The starting design is a nanobody that lies across a mostly helical face of its target, a ribosomal subunit interface protein from Bacteroidota.

Target sequence: MEIGIHAVGFSMAGNLRDFVEAKVSKLVRFDDDIESADVYLKLGNDQEERKVAEVKLQLRGDVLFAEKPGASFEEATDEAVEAVRRQLMKRKGKQRD

Starting nanobody: QVQLVESGGGLVQAGGSLRLSCAASGFTLSDGVMAWYRQAPGKEREWVAAIILAIDRTRYADSVKGRFTISRDNAKNTVYLQMNSLKPEDTAVYYCNVLDVSGWVGSKHYWGQGTQVTVSA

Predicted complex (target, then binder):
């Protein structure tokens, strides 16, 4: 299982990479169907949105995705991870049927 | 209620070795990040090494790669920093840090008191 963390247009600090990897790895631990996860950290295009986090989860036969803004990359990552986590929970509930 | 206690600092000659320990209480080493930072006099605190607990991944600052090794002992709830081939520029106060991500949203850093490492020429 692979976790890719990508900074688009900037150099990522070590502690930011640690934070993002910790949040994503917690998510990946709870679902064996996740084959890979990629996180893209981007600077926003407008003056009011400075940080964006995009989380993409590749599953067997499915892709889950969320993109969220935040005042910091940490906040944006939290929002995006929570959004894909909710999608994962809905998917797992359907599989039990 | 999370407490971190560093130990193992001291005075050592260049080329020598030290092992720092960080004993954690009120926190279980299963999720989150345990990291070492350092701060030399007159400088900003600098990230040195980390272990991503859920996947056991270690990472290092370029300035310490190949010389320092971070490891853990889950039974003792303790993280270690093995420092080899020490140089005078490694002189700093070393801090243990826990990034607690037990909640799905939000996180919290916890810091130890620091332990002094002095490397003489």

Residues are numbered sequentially along each chain, without an antibody numbering scheme. The structures are computed, as are the effects on binding; nothing here is measured.

The binder's CDR2 and framework W47 cover the target from G14 to S25, while CDR1 reaches target R29. CDR3 forms backbone hydrogen bonds with target K23, K26 and D78, and sets its W104 among target K26, L27, F30, V81 and R85. Each design makes one change to the baseline, the best binder so far.

## Design 1: D31N

Q: Suppose D31N were present. Would the nanobody become a poorer binder?

A: No, it is predicted to be about as good, and the baseline stays. In CDR1, D31 forms a salt bridge with target R29, whereas neutral asparagine only grazes target K26 and R29. The bridge seems dispensable in this setting.

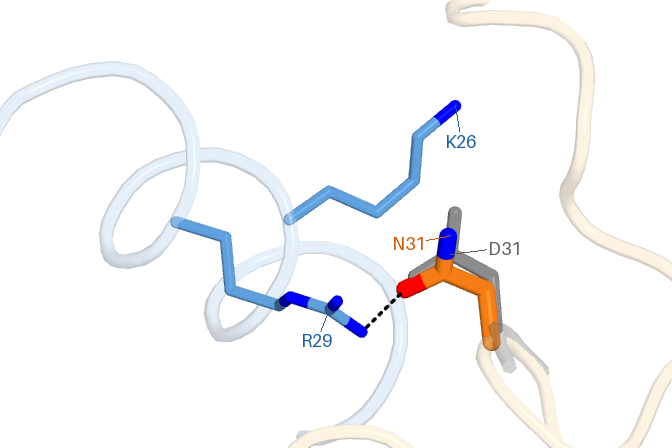
D31N beside target K26 and R29, with the old side chain gray, the new one orange and target residues blue. In every panel, a dashed line is a polar contact in that particular model; some don't hold up in repeat predictions, and the text doesn't count them.

## Design 2: W104T

Q: Would W104T make a stronger or a weaker candidate?

A: Weaker, by prediction. This CDR3 tryptophan rests against target K26, L27, F30, V81 and R85. With threonine, the binder cannot be placed reliably. A small polar side chain probably cannot cover this largely hydrophobic patch.

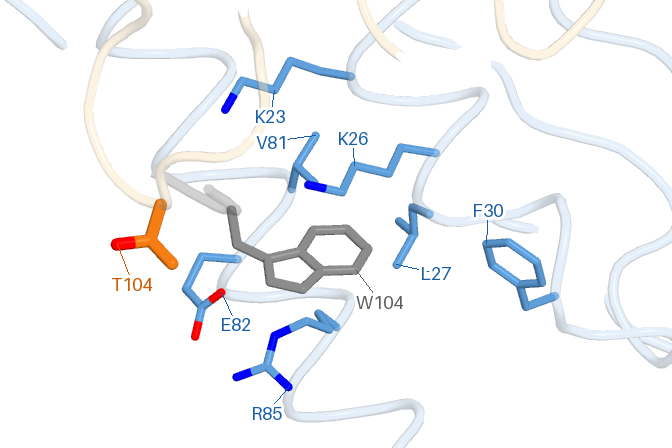
W104T with target residues including L27, F30, V81 and R85.

## Design 3: R59S

Q: What verdict would you give R59S?

A: Neutral; predicted binding is flat. In CDR2, R59 forms a salt bridge with target D18 and hydrogen-bonds to the target's G14 backbone, but lies against positively charged target R17. Serine just hydrogen-bonds to D18. Lost attraction and relieved repulsion may cancel.

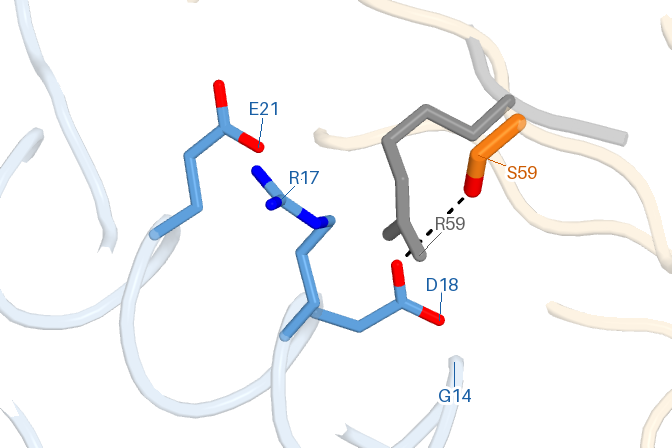
R59S near target G14, R17, D18 and E21.

## Design 4: D31P

Q: How does D31P compare with the baseline in affinity?

A: It matches closely in the model. Proline trades the salt bridge to target R29 for contact with target K26. The starting design again appears to manage without a charge here.

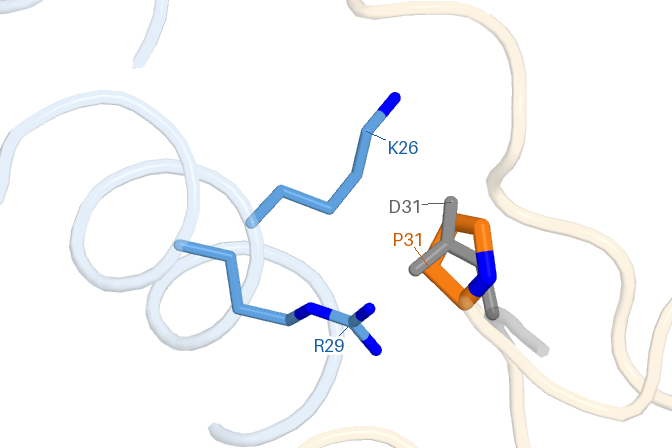
D31P beside target K26 and R29.

## Design 5: A54R

Q: True or false: A54R would boost affinity.

A: True, predicted affinity rises, and A54R joins the baseline. In CDR2, alanine touches only target S25, while arginine also lies along target R29. The added contact may outweigh the cost of bringing like charges together.

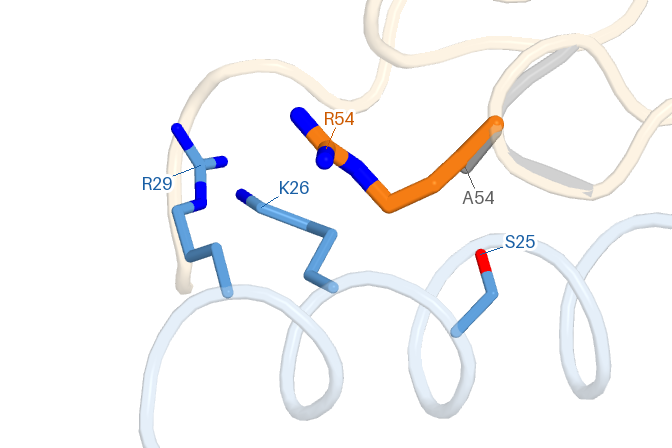
A54R near target S25, K26 and R29.

## Design 6: I52M

Q: Does I52M retain, exceed or fall short of the baseline's binding?

A: It falls far short in the prediction. In CDR2, I52 fits against target D18, E21 and A22; methionine loses D18. Nearby, binder W47 loses its hydrogen bond to D18, and binder R54 and I55 lose contact with target S25 and E21, respectively. New hydrogen bonds from binder S107 to target K23 and D78 do not compensate. Isoleucine's branched shape may keep this region seated.

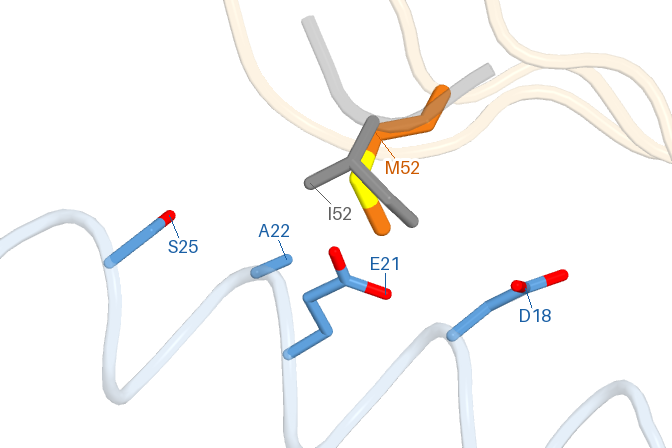
I52M among target D18, E21, A22 and S25.

## Design 7: G106R

Q: Suppose G106R were present. Would binding suffer?

A: Yes, it is predicted to be far poorer. The backbone of this CDR3 glycine hydrogen-bonds to target K23 and D78. With arginine, no dependable arrangement of the complex emerges. So close an approach may leave no room for a large side chain.

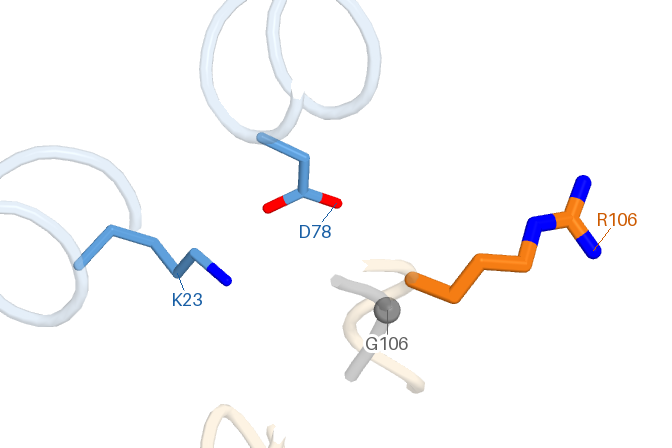
G106R near target K23 and D78.

## Design 8: D31L

Q: Is D31L a stronger or a weaker candidate?

A: Much weaker, the model suggests. D31 now touches target K26 as well as pairing with target R29, and leucine only brushes them. A bulky hydrophobic group may suit these charged neighbours poorly, though the contacts do not explain the size of the drop.

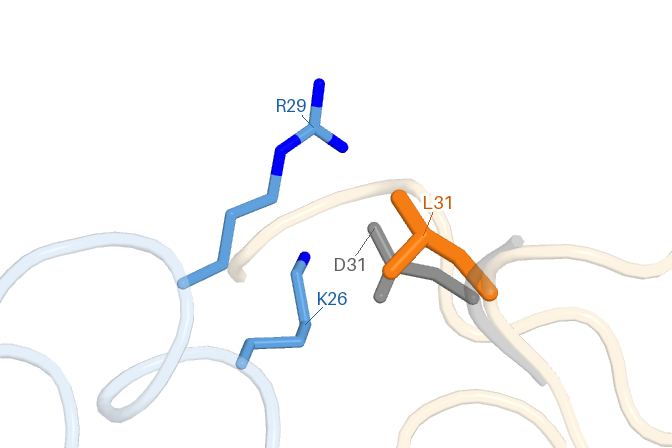
D31L beside target K26 and R29.

## Design 9: V101Q

Q: What is your verdict on V101Q?

A: Favourable; computed binding goes up, and V101Q is carried forward. Glutamine keeps this CDR3 position's contact with target A22 and K23 and its backbone hydrogen bond to target K26. It adds hydrogen bonds to the target backbone at F19 and K23, which valine's side chain cannot make, and these likely explain the gain. Elsewhere, binder D31 gains a salt bridge to K26, while binder G103 loses a backbone bond to it.

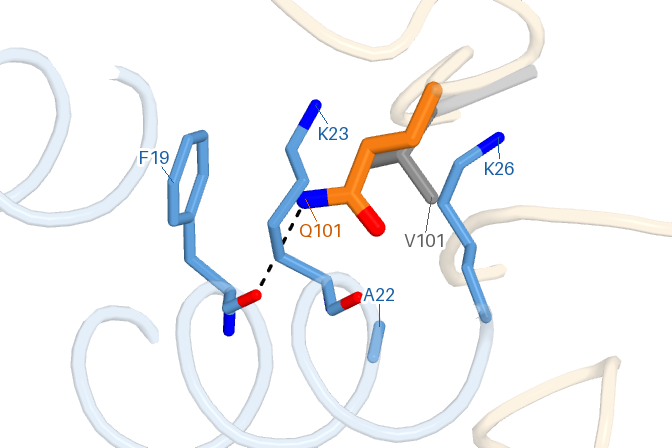
V101Q with target F19, A22, K23 and K26.

## Design 10: S107R

Q: How does S107R compare with the baseline?

A: Its predicted affinity is far lower. In CDR3, serine only skims target F19. Arginine presses against target F19 and E74 and forms a salt bridge with target D78, but binder D31 loses its bridge to target K26, which binder G103 bonds instead. The local gains may come at the cost of fit elsewhere.

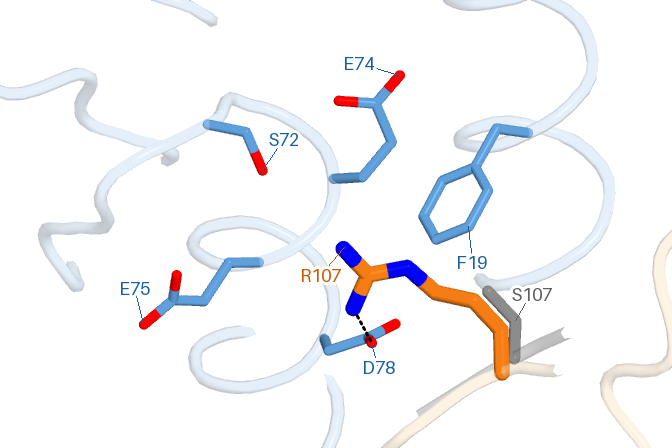
S107R near target residues including F19, E74 and D78.

## Design 11: S107Y

Q: True or false: S107Y would raise affinity.

A: False; modelled affinity stays level, and serine remains. Tyrosine adds contact with target F19 and E74, while binder Q101 loses its hydrogen bond to the target's K23 backbone. These may offset each other. Bulk alone seems unlikely to explain arginine's result.

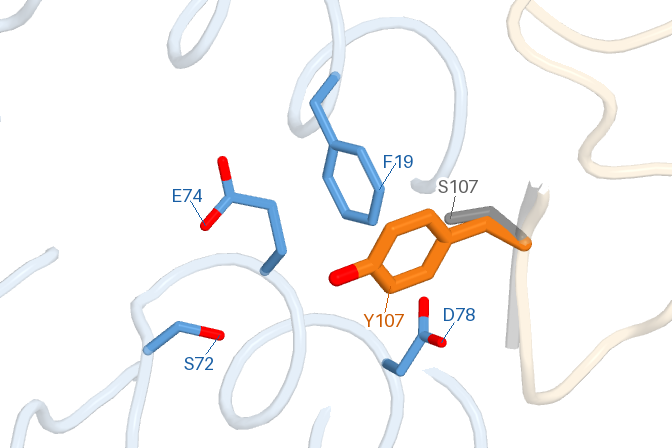
S107Y near target F19, S72, E74 and D78.

## Design 12: W104F

Q: Determine whether W104F retains, exceeds or falls short of the baseline's binding.

A: It is predicted to fall far short. Phenylalanine keeps the contacts with target K23, K26, L27, V81 and R85 and also touches target F30. However, binder D31 loses its salt bridge to K26, and binder G103 switches its backbone bond from K23 to K26. Taken with threonine's result, this suggests the loop needs tryptophan's larger ring to sit well.

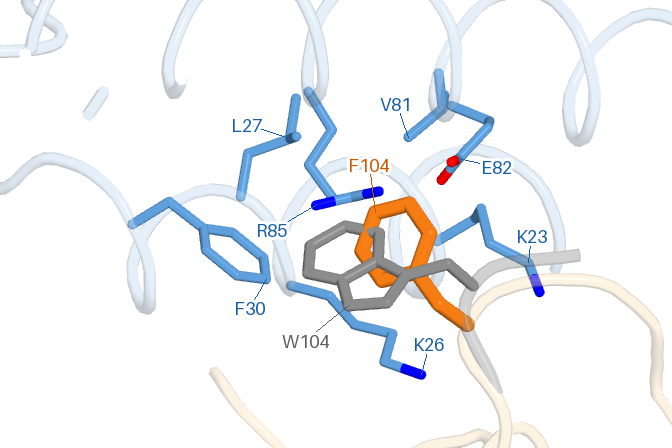
W104F with target residues including K26, L27, F30, V81 and R85.

## Design 13: D31N

Q: Suppose D31N were made in the A54R+V101Q baseline. Would it be a poorer binder?

A: Yes, poorer by prediction. Asparagine still touches target K26 but cannot keep aspartate's salt bridge to it, and a new backbone bond from binder G103 to K26 does not make up the difference. The same change was neutral in design 1, so the charge seems to matter more now that it pairs with K26.

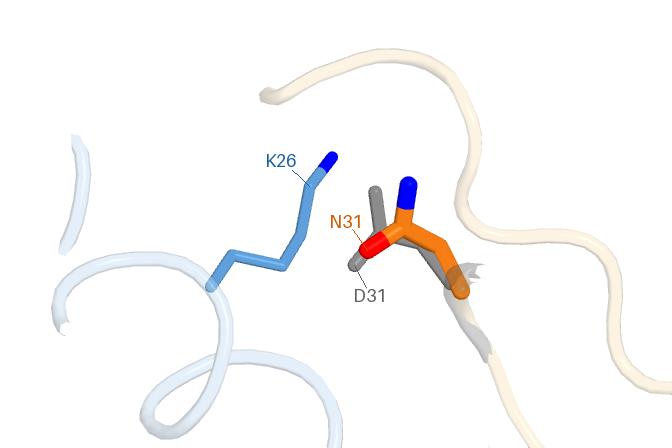
D31N beside target K26.

## Design 14: D31A

Q: Would D31A be a stronger or a weaker candidate?

A: Weaker, it seems from the model. Like asparagine, alanine touches target K26 without a salt bridge, and binder G103 gains the same backbone bond. The shared result points to the missing charge.

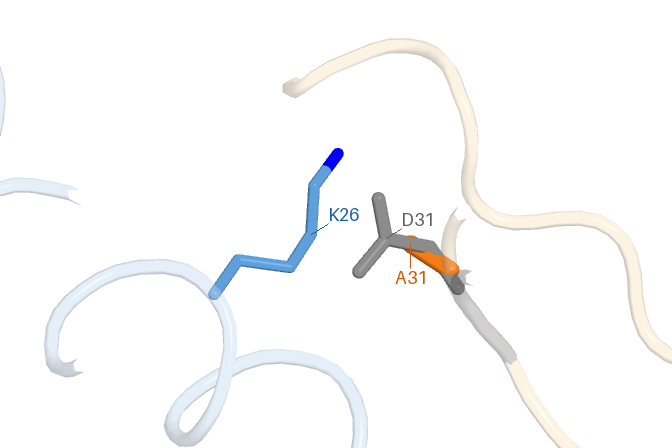
D31A beside target K26.

## Design 15: R59H

Q: What verdict does R59H earn?

A: Favourable; predicted binding improves, and R59H enters the baseline. Histidine gives up the salt bridge with target D18, stays against target R17 and hydrogen-bonds to target E21. Binder W47 also gains contact with D18. Being mostly uncharged, histidine should ease repulsion from R17, but serine removed the charge without a gain, so fit probably matters too.

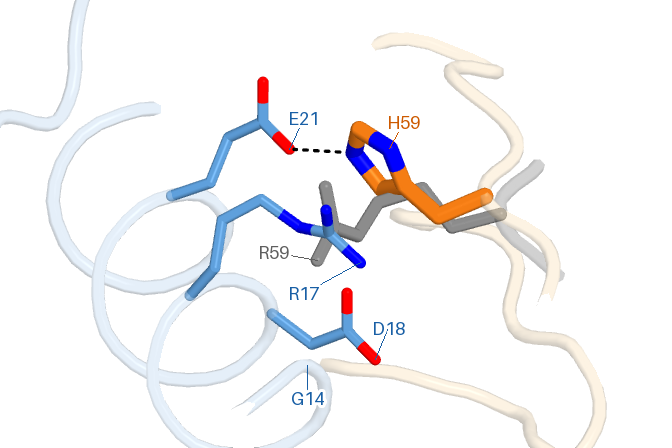
R59H near target G14, R17, D18 and E21.

## Design 16: V33Q

Q: How does V33Q compare with the baseline in affinity?

A: It is computed to be far weaker. In CDR1, V33 sits against target D18, and with glutamine the binder's placement becomes uncertain. The longer, polar side chain may crowd a space suited to compact valine.

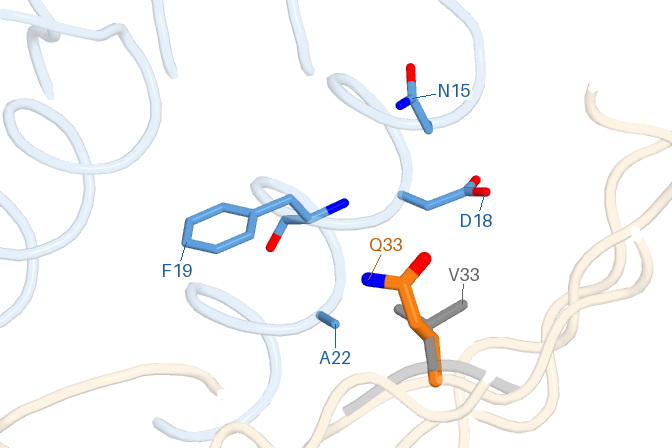
V33Q, laid onto the earlier design's pose, with target N15, D18, F19 and A22.

## Design 17: G103V

Q: True or false: G103V would boost affinity.

A: False; predicted affinity is level, and glycine stays. Both residues hydrogen-bond to target K23 through the CDR3 backbone. Valine appears to be accommodated without adding anything.

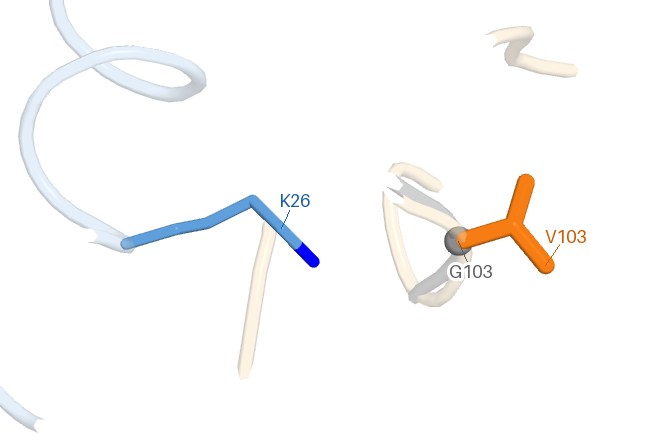
G103V near target K26.

## Design 18: H59Q

Q: Does H59Q retain, exceed or fall short of the baseline's binding?

A: It falls short in the model. Glutamine, like histidine, touches target R17 and hydrogen-bonds to target E21, so the contacts do not explain the loss. Histidine's rigid ring may simply fit better.

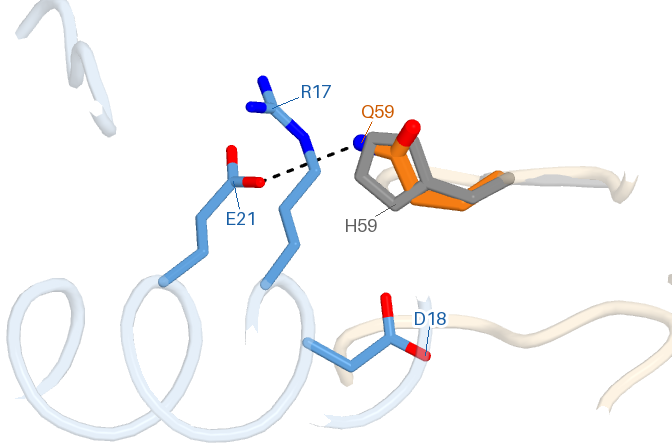
H59Q near target R17, D18 and E21.

## Design 19: Q101N

Q: Suppose Q101N were present. Would the nanobody bind less well?

A: Yes, that is the prediction. Asparagine keeps contact with target K23 and the backbone bond to target K26, but loses target A22 and the hydrogen bonds to the target's F19 and K23 backbone. Binder D31 also loses its bridge to K26. One carbon shorter, the amide probably cannot reach its partners.

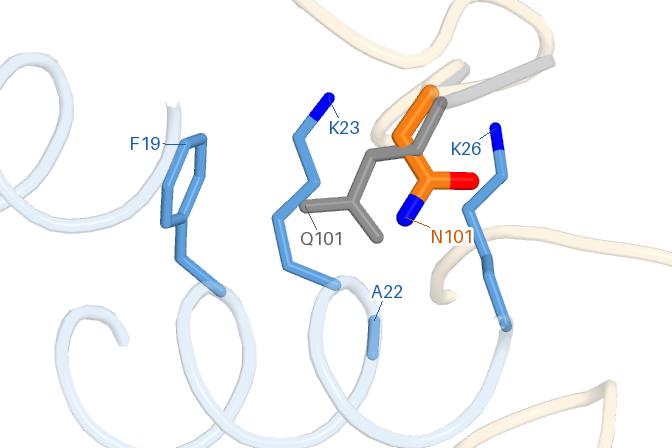
Q101N with target F19, A22, K23 and K26.

## What the target wants

The best design is A54R+R59H+V101Q. It is predicted to bind far better than the starting nanobody, with a confidently modelled interface.

Final nanobody: QVQLVESGGGLVQAGGSLRLSCAASGFTLSDGVMAWYRQAPGKEREWVAAIILRIDRTHYADSVKGRFTISRDNAKNTVYLQMNSLKPEDTAVYYCNVLDQSGWVGSKHYWGQGTQVTVSA

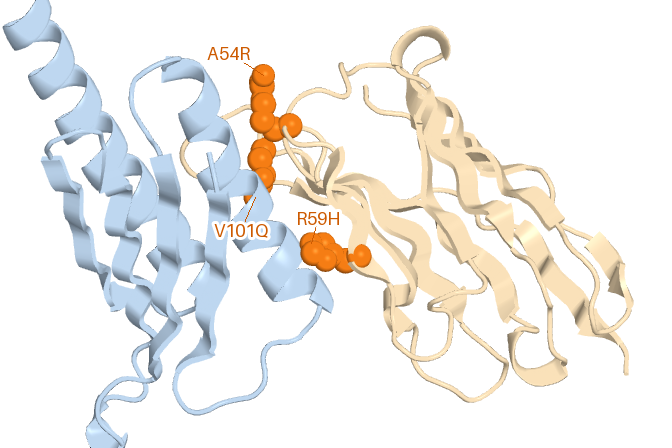
The final complex, with the target pale blue, the binder pale orange and side chains that differ from the start as orange spheres.

In CDR3, the predictions favor tryptophan at 104 for the patch around target L27 and V81, glycine at 106 close to target K23 and D78, and glutamine at 101, long enough to hydrogen-bond to the target helix's backbone.

In CDR1 and CDR2, they favor compact, branched V33 and I52 against target D18, arginine at 54 beside target S25, and histidine at 59 between target R17 and E21. Aspartate is preferred at 31, where it finally pairs with both target K26 and R29. Binder W47, I55, R57, L99, S102 and V105 also touch the target but are untested.

The predictions argue against shrinking binder residues 101 or 104, lengthening 33 or 52, placing arginine at 106 or 107, or removing the charge at 31 once it pairs with target K26. Valine at binder 103 and tyrosine at 107 are tolerated but bring no expected gain.